# Fitting a minibinder to an ENTH domain-containing protein

The surface our binder covers is mostly helical, with exposed aromatic and aliphatic side chains and a few basic ones nearby. It belongs to an ENTH domain-containing protein from a bony vertebrate.

Here is the target: MRGDWGGAGARPISPPLTSLLQTVSINKAINAQEVAVKEKHARTCILGTHHEKGAQTFWSVVNRLPLSGNAVLCWKFCHVFHKLLRDGHSNVLKDSVRYKNELSDMSRMWFSA

And here is our 70-residue starting binder: MEFAIIILLLKILSGAAGGKNKEAVEKFAKEVEEAVKKAEENGEEPTEENNPELIKEFDKLYDDISKPPQ

Structure prediction before any mutation:
Amino acid sequence: MRGDWGGAGARPISPPLTSLLQTVSINKAINAQEVAVKEKHARTCILGTHHEKGAQTFWSVVNRLPLSGNAVLCWKFCHVFHKLLRDGHSNVLKDSVRYKNELSDMSRMWFSA
Amino acid sequence: MEFAIIILLLKILSGAAGGKNKEAVEKFAKEVEEAVKKAEENGEEPTEENNPELIKEFDKLYDDISKPPQ
């Protein structure tokens, strides 16, 4: 009996998961389209953190997105980031601490009354 | 686990949802601050194991804010 994550019906992408492929998945998960985040893109983002053993690619993509100017982008960012914190590699949290100032800036922008 | 990050996430989510549950998020932030101070006074780290009620409250707040209005 073996434990593996592939039992959920997902199949690996033919080439190995790369920074480019992670970037594409993040952009497909977090965009301005007024539709729910597709779970397959969120799952690929999660797998990317395990492959990379961290969230460097996630943050490099997100930092270029205009999250302060678009509530749909911001909402999708929160959805994906939450899933990475819960299901991603344990280093996601460590990598995110260095972006605490960016999160604080977003918090002031969005949460202010 | 960095509680500051989850508080920031809740605030951003609440704001992106038009201020949904803003008062509950502020209350949760105060509860976390108090739990951290209490843990520091006891020489402990504030962890999920030591604060399972905070994690349950975070999950509920997140879910409530992320649901569309009824």
């Amino acid at each position: 009996m073996r434990g593996d994550w592939g039992g959920a019906g997902a199949r690996p992408i033919s080439p190995p998961l790369t920074s480019l492929l992670q970037t594409v998945s993040i952009n497909k998960a977090i965009n301005a389209q007024e539709v729910a985040v597709k779970e397959k893109h969120a799952r690929t983002c999660i797998l990317g953190t395990h492959h990379e053993k961290g969230a460097q690619t996630f943050w490099s993509v997100v930092n270029r997105l205009p999250l302060s100017g678009n509530a749909v982008l911001c909402w999708k960012f929160c959805h994906v980031f939450h899933k990475l914190l819960r299901d991603g590699h344990s280093n996601v949290l460590k990598d995110s601490v260095r972006y605490k100032n960016e999160l604080s800036d977003m918090s002031r922008m969005w949460f202010s009354a | 686990m960095e509680f500051a990050i989850i508080i920031l996430l809740l605030k951003i989510l609440s704001g992106a949802a038009g201020g949904k549950n803003k008062e509950a998020v502020e209350k949760f932030a105060k509860e976390v601050e108090e739990a951290v101070k209490k843990a520091e006074e006891n020489g402990e780290e504030p962890t999920e194991e030591n604060n399972p009620e905070l994690i349950k409250e975070f999950d509920k707040l997140y879910d409530d804010i992320s649901k569309p209005p009824q």

The binder's first helix lies along target residues including C78, F81, L103 and F111, while its third approaches H82 and R86. Nothing here has been tested at the bench: the structures and all effects on binding are computational predictions.

Each round makes one swap in the binder and compares it with the best design so far, which we call the reference.

## Round 1: Y62M

Y62M, in the third helix, is predicted to be beneficial and enters the reference. The tyrosine rests against target H82 and hydrogen-bonds to the backbone of C78. Methionine keeps H82, touches H79 and forms a backbone hydrogen bond to it. A flexible chain may settle between these histidines more easily than a rigid ring. Elsewhere, binder E48 gains a salt bridge to target R86.

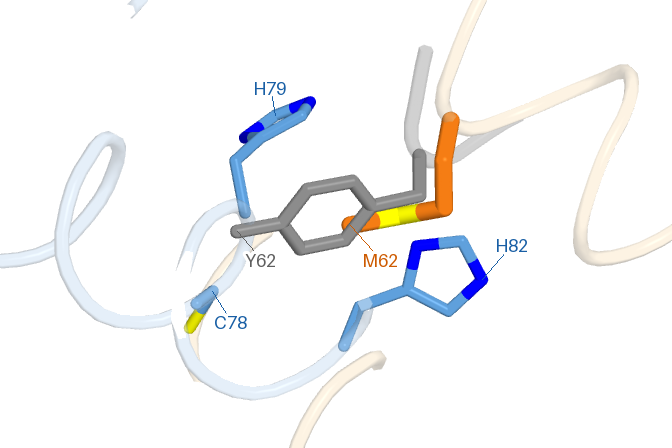
Y62M by target C78, H79 and H82, with the old binder overlaid on the new pose, the old side chain gray, the new orange and the target blue. Throughout, dashed lines are the polar contacts of just the one model drawn; the description keeps to bonds found in a majority of the models.

## Round 2: S66Y

In the binder's final loop, S66Y is predicted to be strongly deleterious. Serine only grazes target A36, V37, W75 and H79. Tyrosine leans on A36 and hydrogen-bonds to the V37 backbone, but binder A17 and I65 lose their packing against target W75. The ring probably displaces its neighbours.

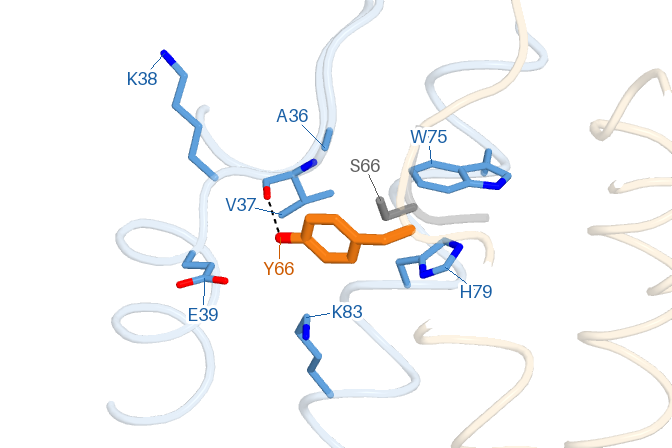
S66Y among target A36, V37, W75 and H79.

## Round 3: A17Y

The prediction for A17Y, just past the first helix, is deleterious. Like alanine, tyrosine touches target W75, and it adds hydrogen bonds to W75 and H79. However, the backbone hydrogen bonds from binder M62 to H79 and I65 to W75 disappear, suggesting that it competes for partners already well served.

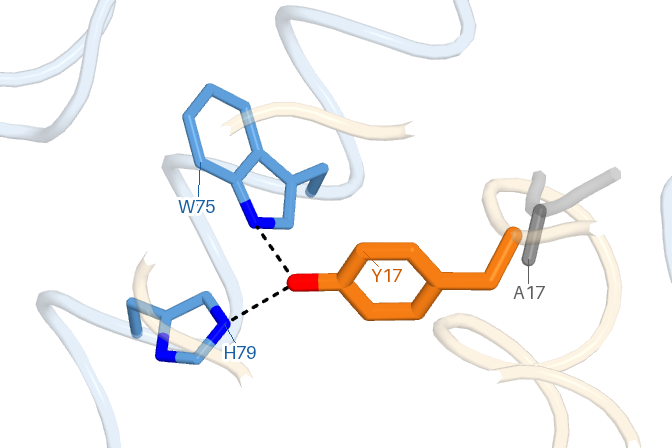
A17Y beside target W75 and H79.

## Round 4: D59I

D59I, in the third helix, is also predicted to be deleterious. Aspartate makes a salt bridge with target R86 and a hydrogen bond to H82. Isoleucine still touches R86 but can form neither bond, which likely explains the cost.

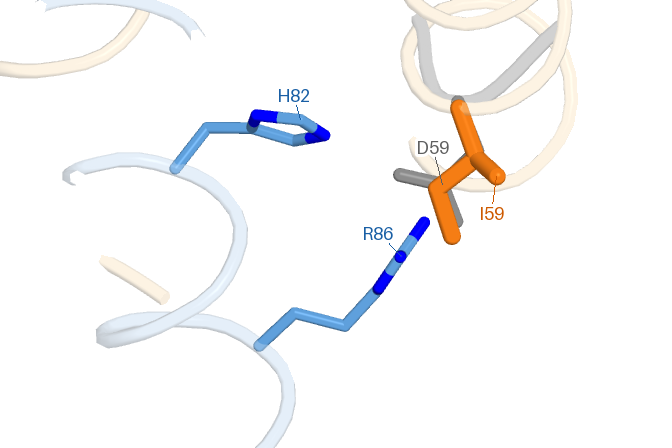
D59I facing target H82 and R86.

## Round 5: I65Q

At the end of that helix, I65Q is expected to be deleterious. The backbone hydrogen bonds to target W75 and H79 survive, but glutamine gives up isoleucine's packing against W75. A polar amide is presumably a poorer cover for that ring.

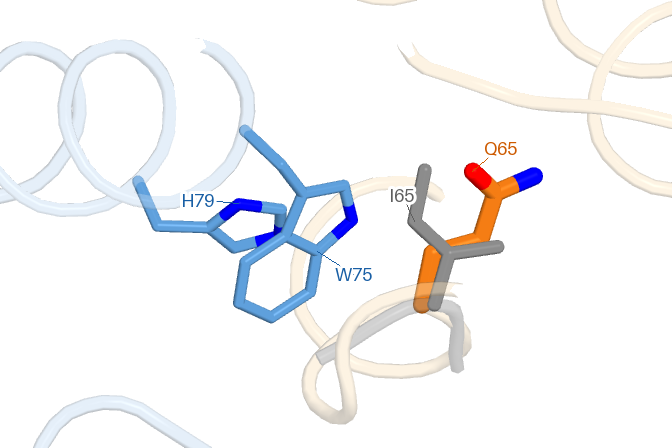
I65Q near target W75 and H79.

## Round 6: I65V

I65V is predicted to be deleterious too. Valine hardly reaches target W75, and this position's backbone hydrogen bonds to W75 and H79 are lost. Being nonpolar seems insufficient without the length to reach the ring.

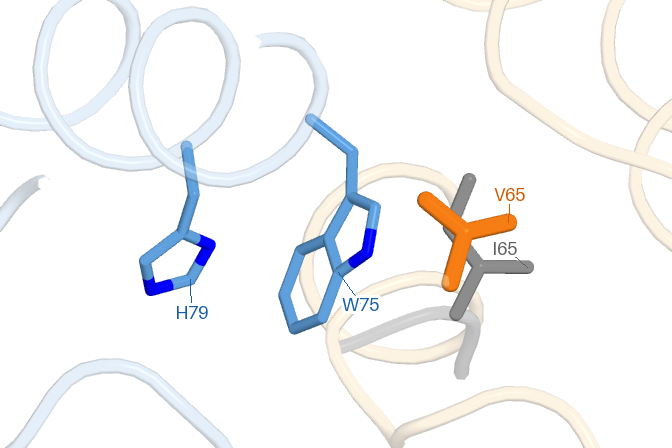
I65V with target W75 and H79.

## Round 7: S66G

For S66G, the predicted effect is deleterious. Glycine brushes the same target residues as serine, so the contacts offer no explanation. Extra backbone freedom may make the loop harder to hold in place.

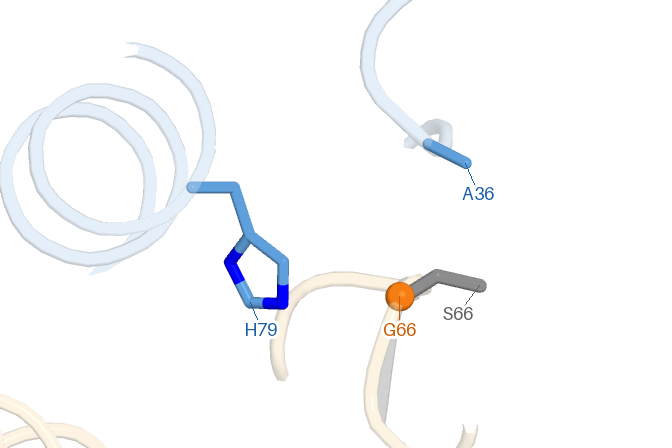
S66G near target A36 and H79.

## Round 8: L9K

In the first helix, L9K is predicted to be severely deleterious. Leucine nestles against target C78 and F81, and lysine trades both for a hydrogen bond to H82. That is probably poor compensation for bringing a charge into a hydrophobic patch.

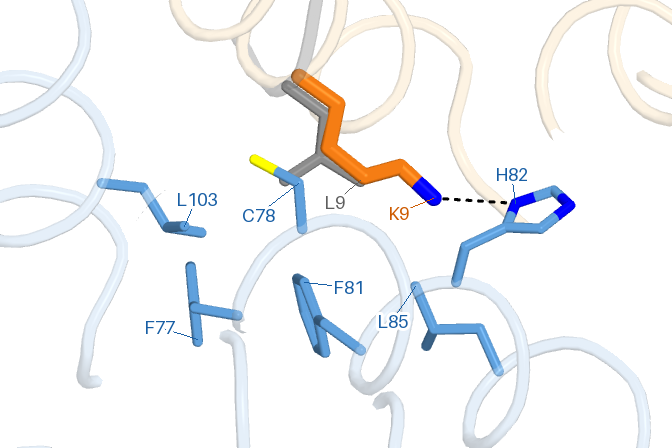
L9K amid target C78, F81, H82 and neighbouring residues.

## Round 9: P68H

Near the binder's tail, P68H comes out as deleterious in the prediction. Proline sits against target E34, V35, V72 and W75, whereas histidine finds no lasting partner. Binder A17 and I65 also lose interactions with W75, so proline's rigid ring may steady this whole corner.

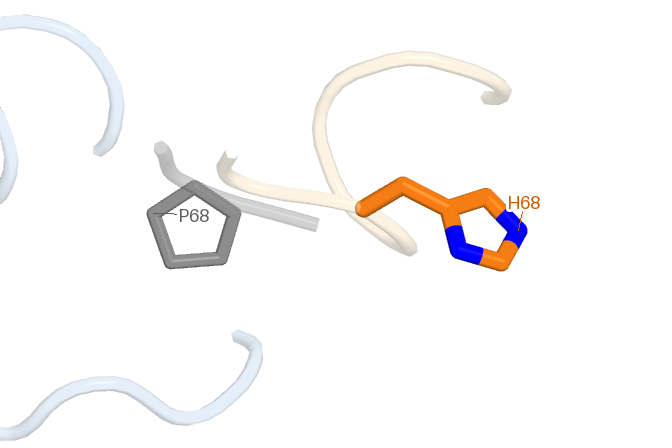
P68H, with the old binder overlaid on the new pose and no target residue near enough to draw.

## Round 10: A16S

A16S, at the end of the first helix, is predicted to be deleterious. Serine retains alanine's contact with target A71 and adds W110, but the binder's tail loses contacts with V72 and W75. A hydroxyl may be ill suited to these largely nonpolar surroundings.

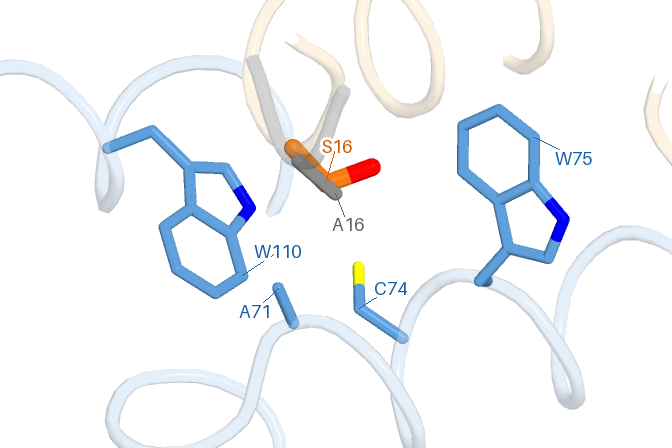
A16S among target A71, C74, W75 and W110.

## Round 11: I55V

We get a neutral prediction for I55V, in the third helix, and the reference keeps isoleucine. Both side chains only skim target R86, so shortening this one apparently gives up little.

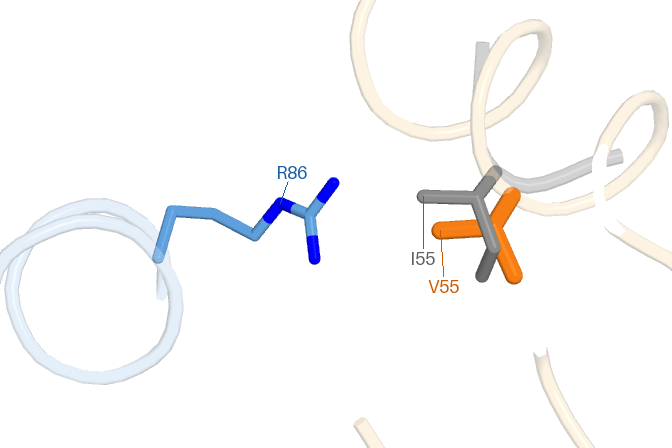
I55V beside target R86.

## Round 12: I12T

Midway along the first helix, I12T is predicted to be deleterious. Isoleucine fits among target C74, C78, L103, M106 and S107. Threonine hydrogen-bonds to the S107 backbone but loses C74 and L103. The smaller, more polar side chain likely leaves this pocket underfilled.

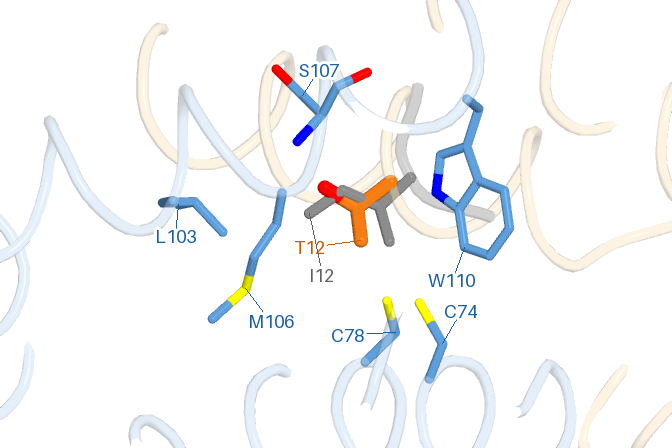
I12T in the pocket around target C74, C78, L103, M106 and S107.

## Round 13: I12M

I12M is predicted to be beneficial and joins Y62M in the reference. Methionine keeps target C74, C78, M106 and S107, and touches F77 in place of L103. Nearby, binder L8 picks up S107 and A16 picks up W110. A longer, unbranched nonpolar chain seems to follow the pocket's shape better.

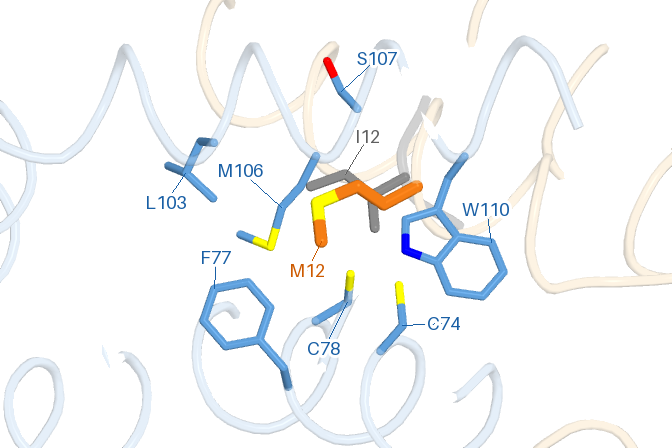
I12M surrounded by target C74, F77, C78, L103, M106 and S107.

## Round 14: A16I

A16I is predicted to be beneficial, and we carry it forward as well. Alanine touches target A71 and W110, while isoleucine extends that to C74 and W75, plausibly filling spare room between the tryptophans. Binder M12 loses F77, so that particular contact appears dispensable.

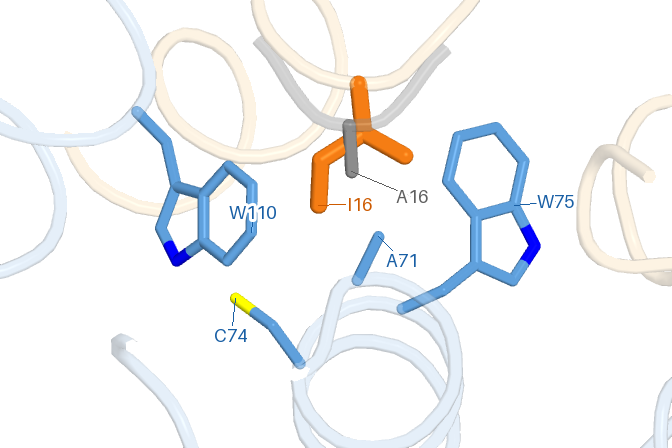
A16I between target A71, C74, W75 and W110.

## Round 15: I16F

With I16F, the predicted effect is strongly deleterious. Phenylalanine meets the same target residues as isoleucine, but binder M12 loses C74 and L103, and A17 loses W75. The ring probably overfills the space and pushes its neighbours off the surface.

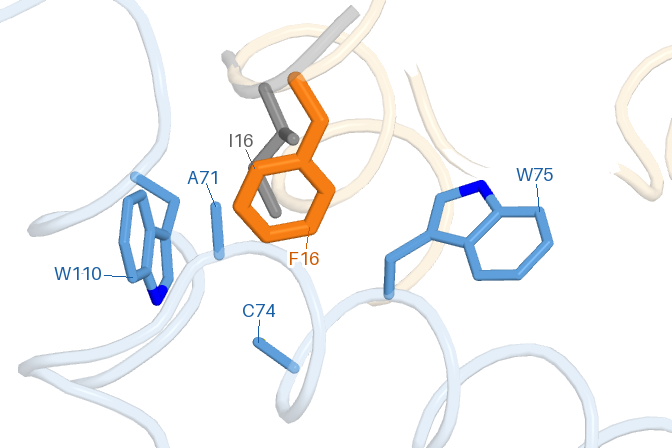
I16F against target A71, C74, W75 and W110.

## Round 16: I65M

I65M is predicted to be neutral, so isoleucine stays. Methionine preserves both the packing against target W75 and the backbone hydrogen bonds to W75 and H79. Together with glutamine and valine, this suggests the position needs nonpolar character and reach.

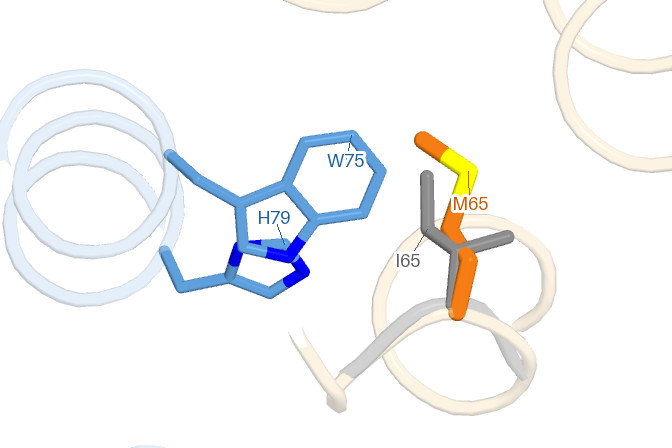
I65M alongside target W75 and H79.

## Round 17: E2L

At the binder's N-terminus, E2L gives a neutral prediction and is not adopted. Glutamate's salt bridge to target K100 gives way to a leucine contact with L85, while binder M1 now touches K100. These changes may roughly cancel.

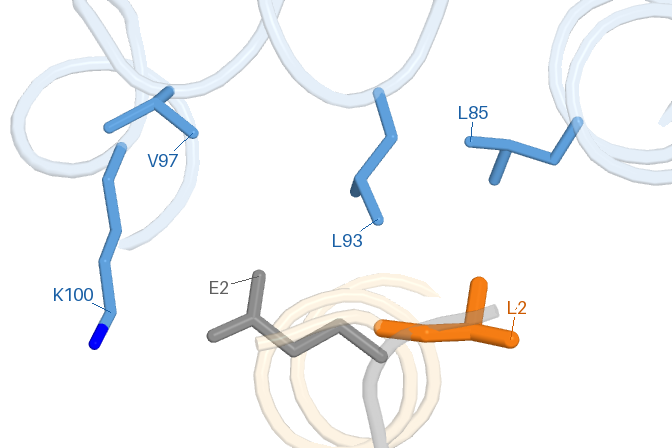
E2L near target L85, L93, V97 and K100.

## Round 18: E48K

E48K, in the loop before the third helix, is predicted to be neutral, leaving the reference unchanged. Glutamate's salt bridge to target R86 disappears, and lysine makes no stable target contact. Binder D59 still pairs with R86, which may be why even a charge reversal is tolerated.

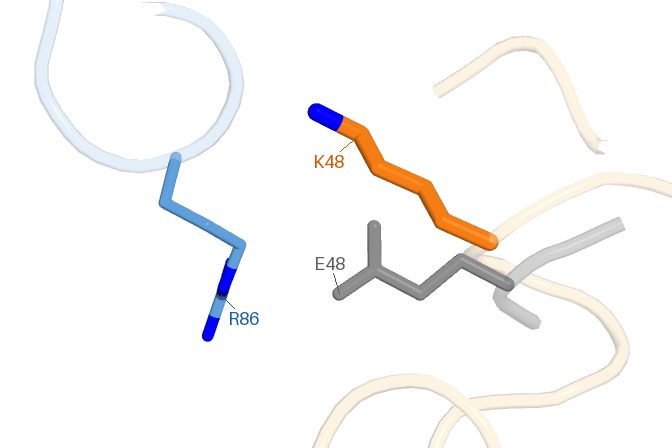
E48K near target R86.

## The design with Y62M, I12M and A16I

The best design overall carries Y62M, I12M and A16I. It is predicted to be a large improvement on the start, with a confidently modelled interface.

Its sequence is: MEFAIIILLLKMLSGIAGGKNKEAVEKFAKEVEEAVKKAEENGEEPTEENNPELIKEFDKLMDDISKPPQ

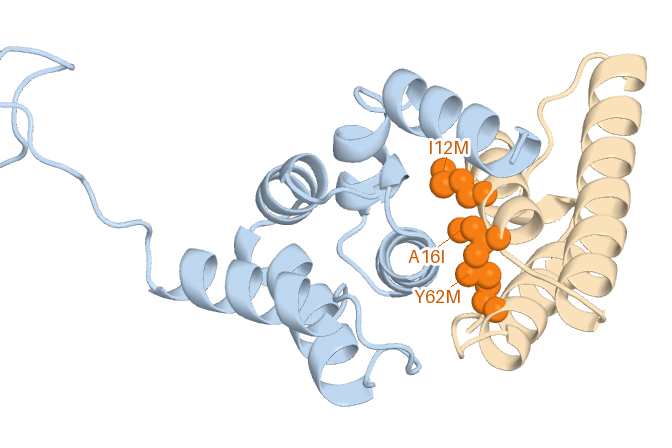
The final complex, with the target pale blue, the binder pale orange and the side chains changed from the start as orange spheres.

So what does this target want? The predictions favor well-sized nonpolar side chains along the binder's first helix: leucine at 9 against target C78 and F81, methionine at 12 in the pocket by M106, and isoleucine at 16 between W75 and W110. Polar replacements fare worse at each, as does phenylalanine at 16.

On the third helix, they favor methionine at 62 by target H79 and H82, aspartate at 59 for H82 and R86, and isoleucine or methionine at 65 over W75. Around that tryptophan, they favor keeping binder A17, S66 and P68. Binder positions 2, 48 and 55 tolerate the swaps tried.

Above all, the predictions argue against a charge in the hydrophobic patch and against bulky rings at 16, 17 or 66, where a new hydrogen bond or added bulk does not make up for the neighbouring contacts lost.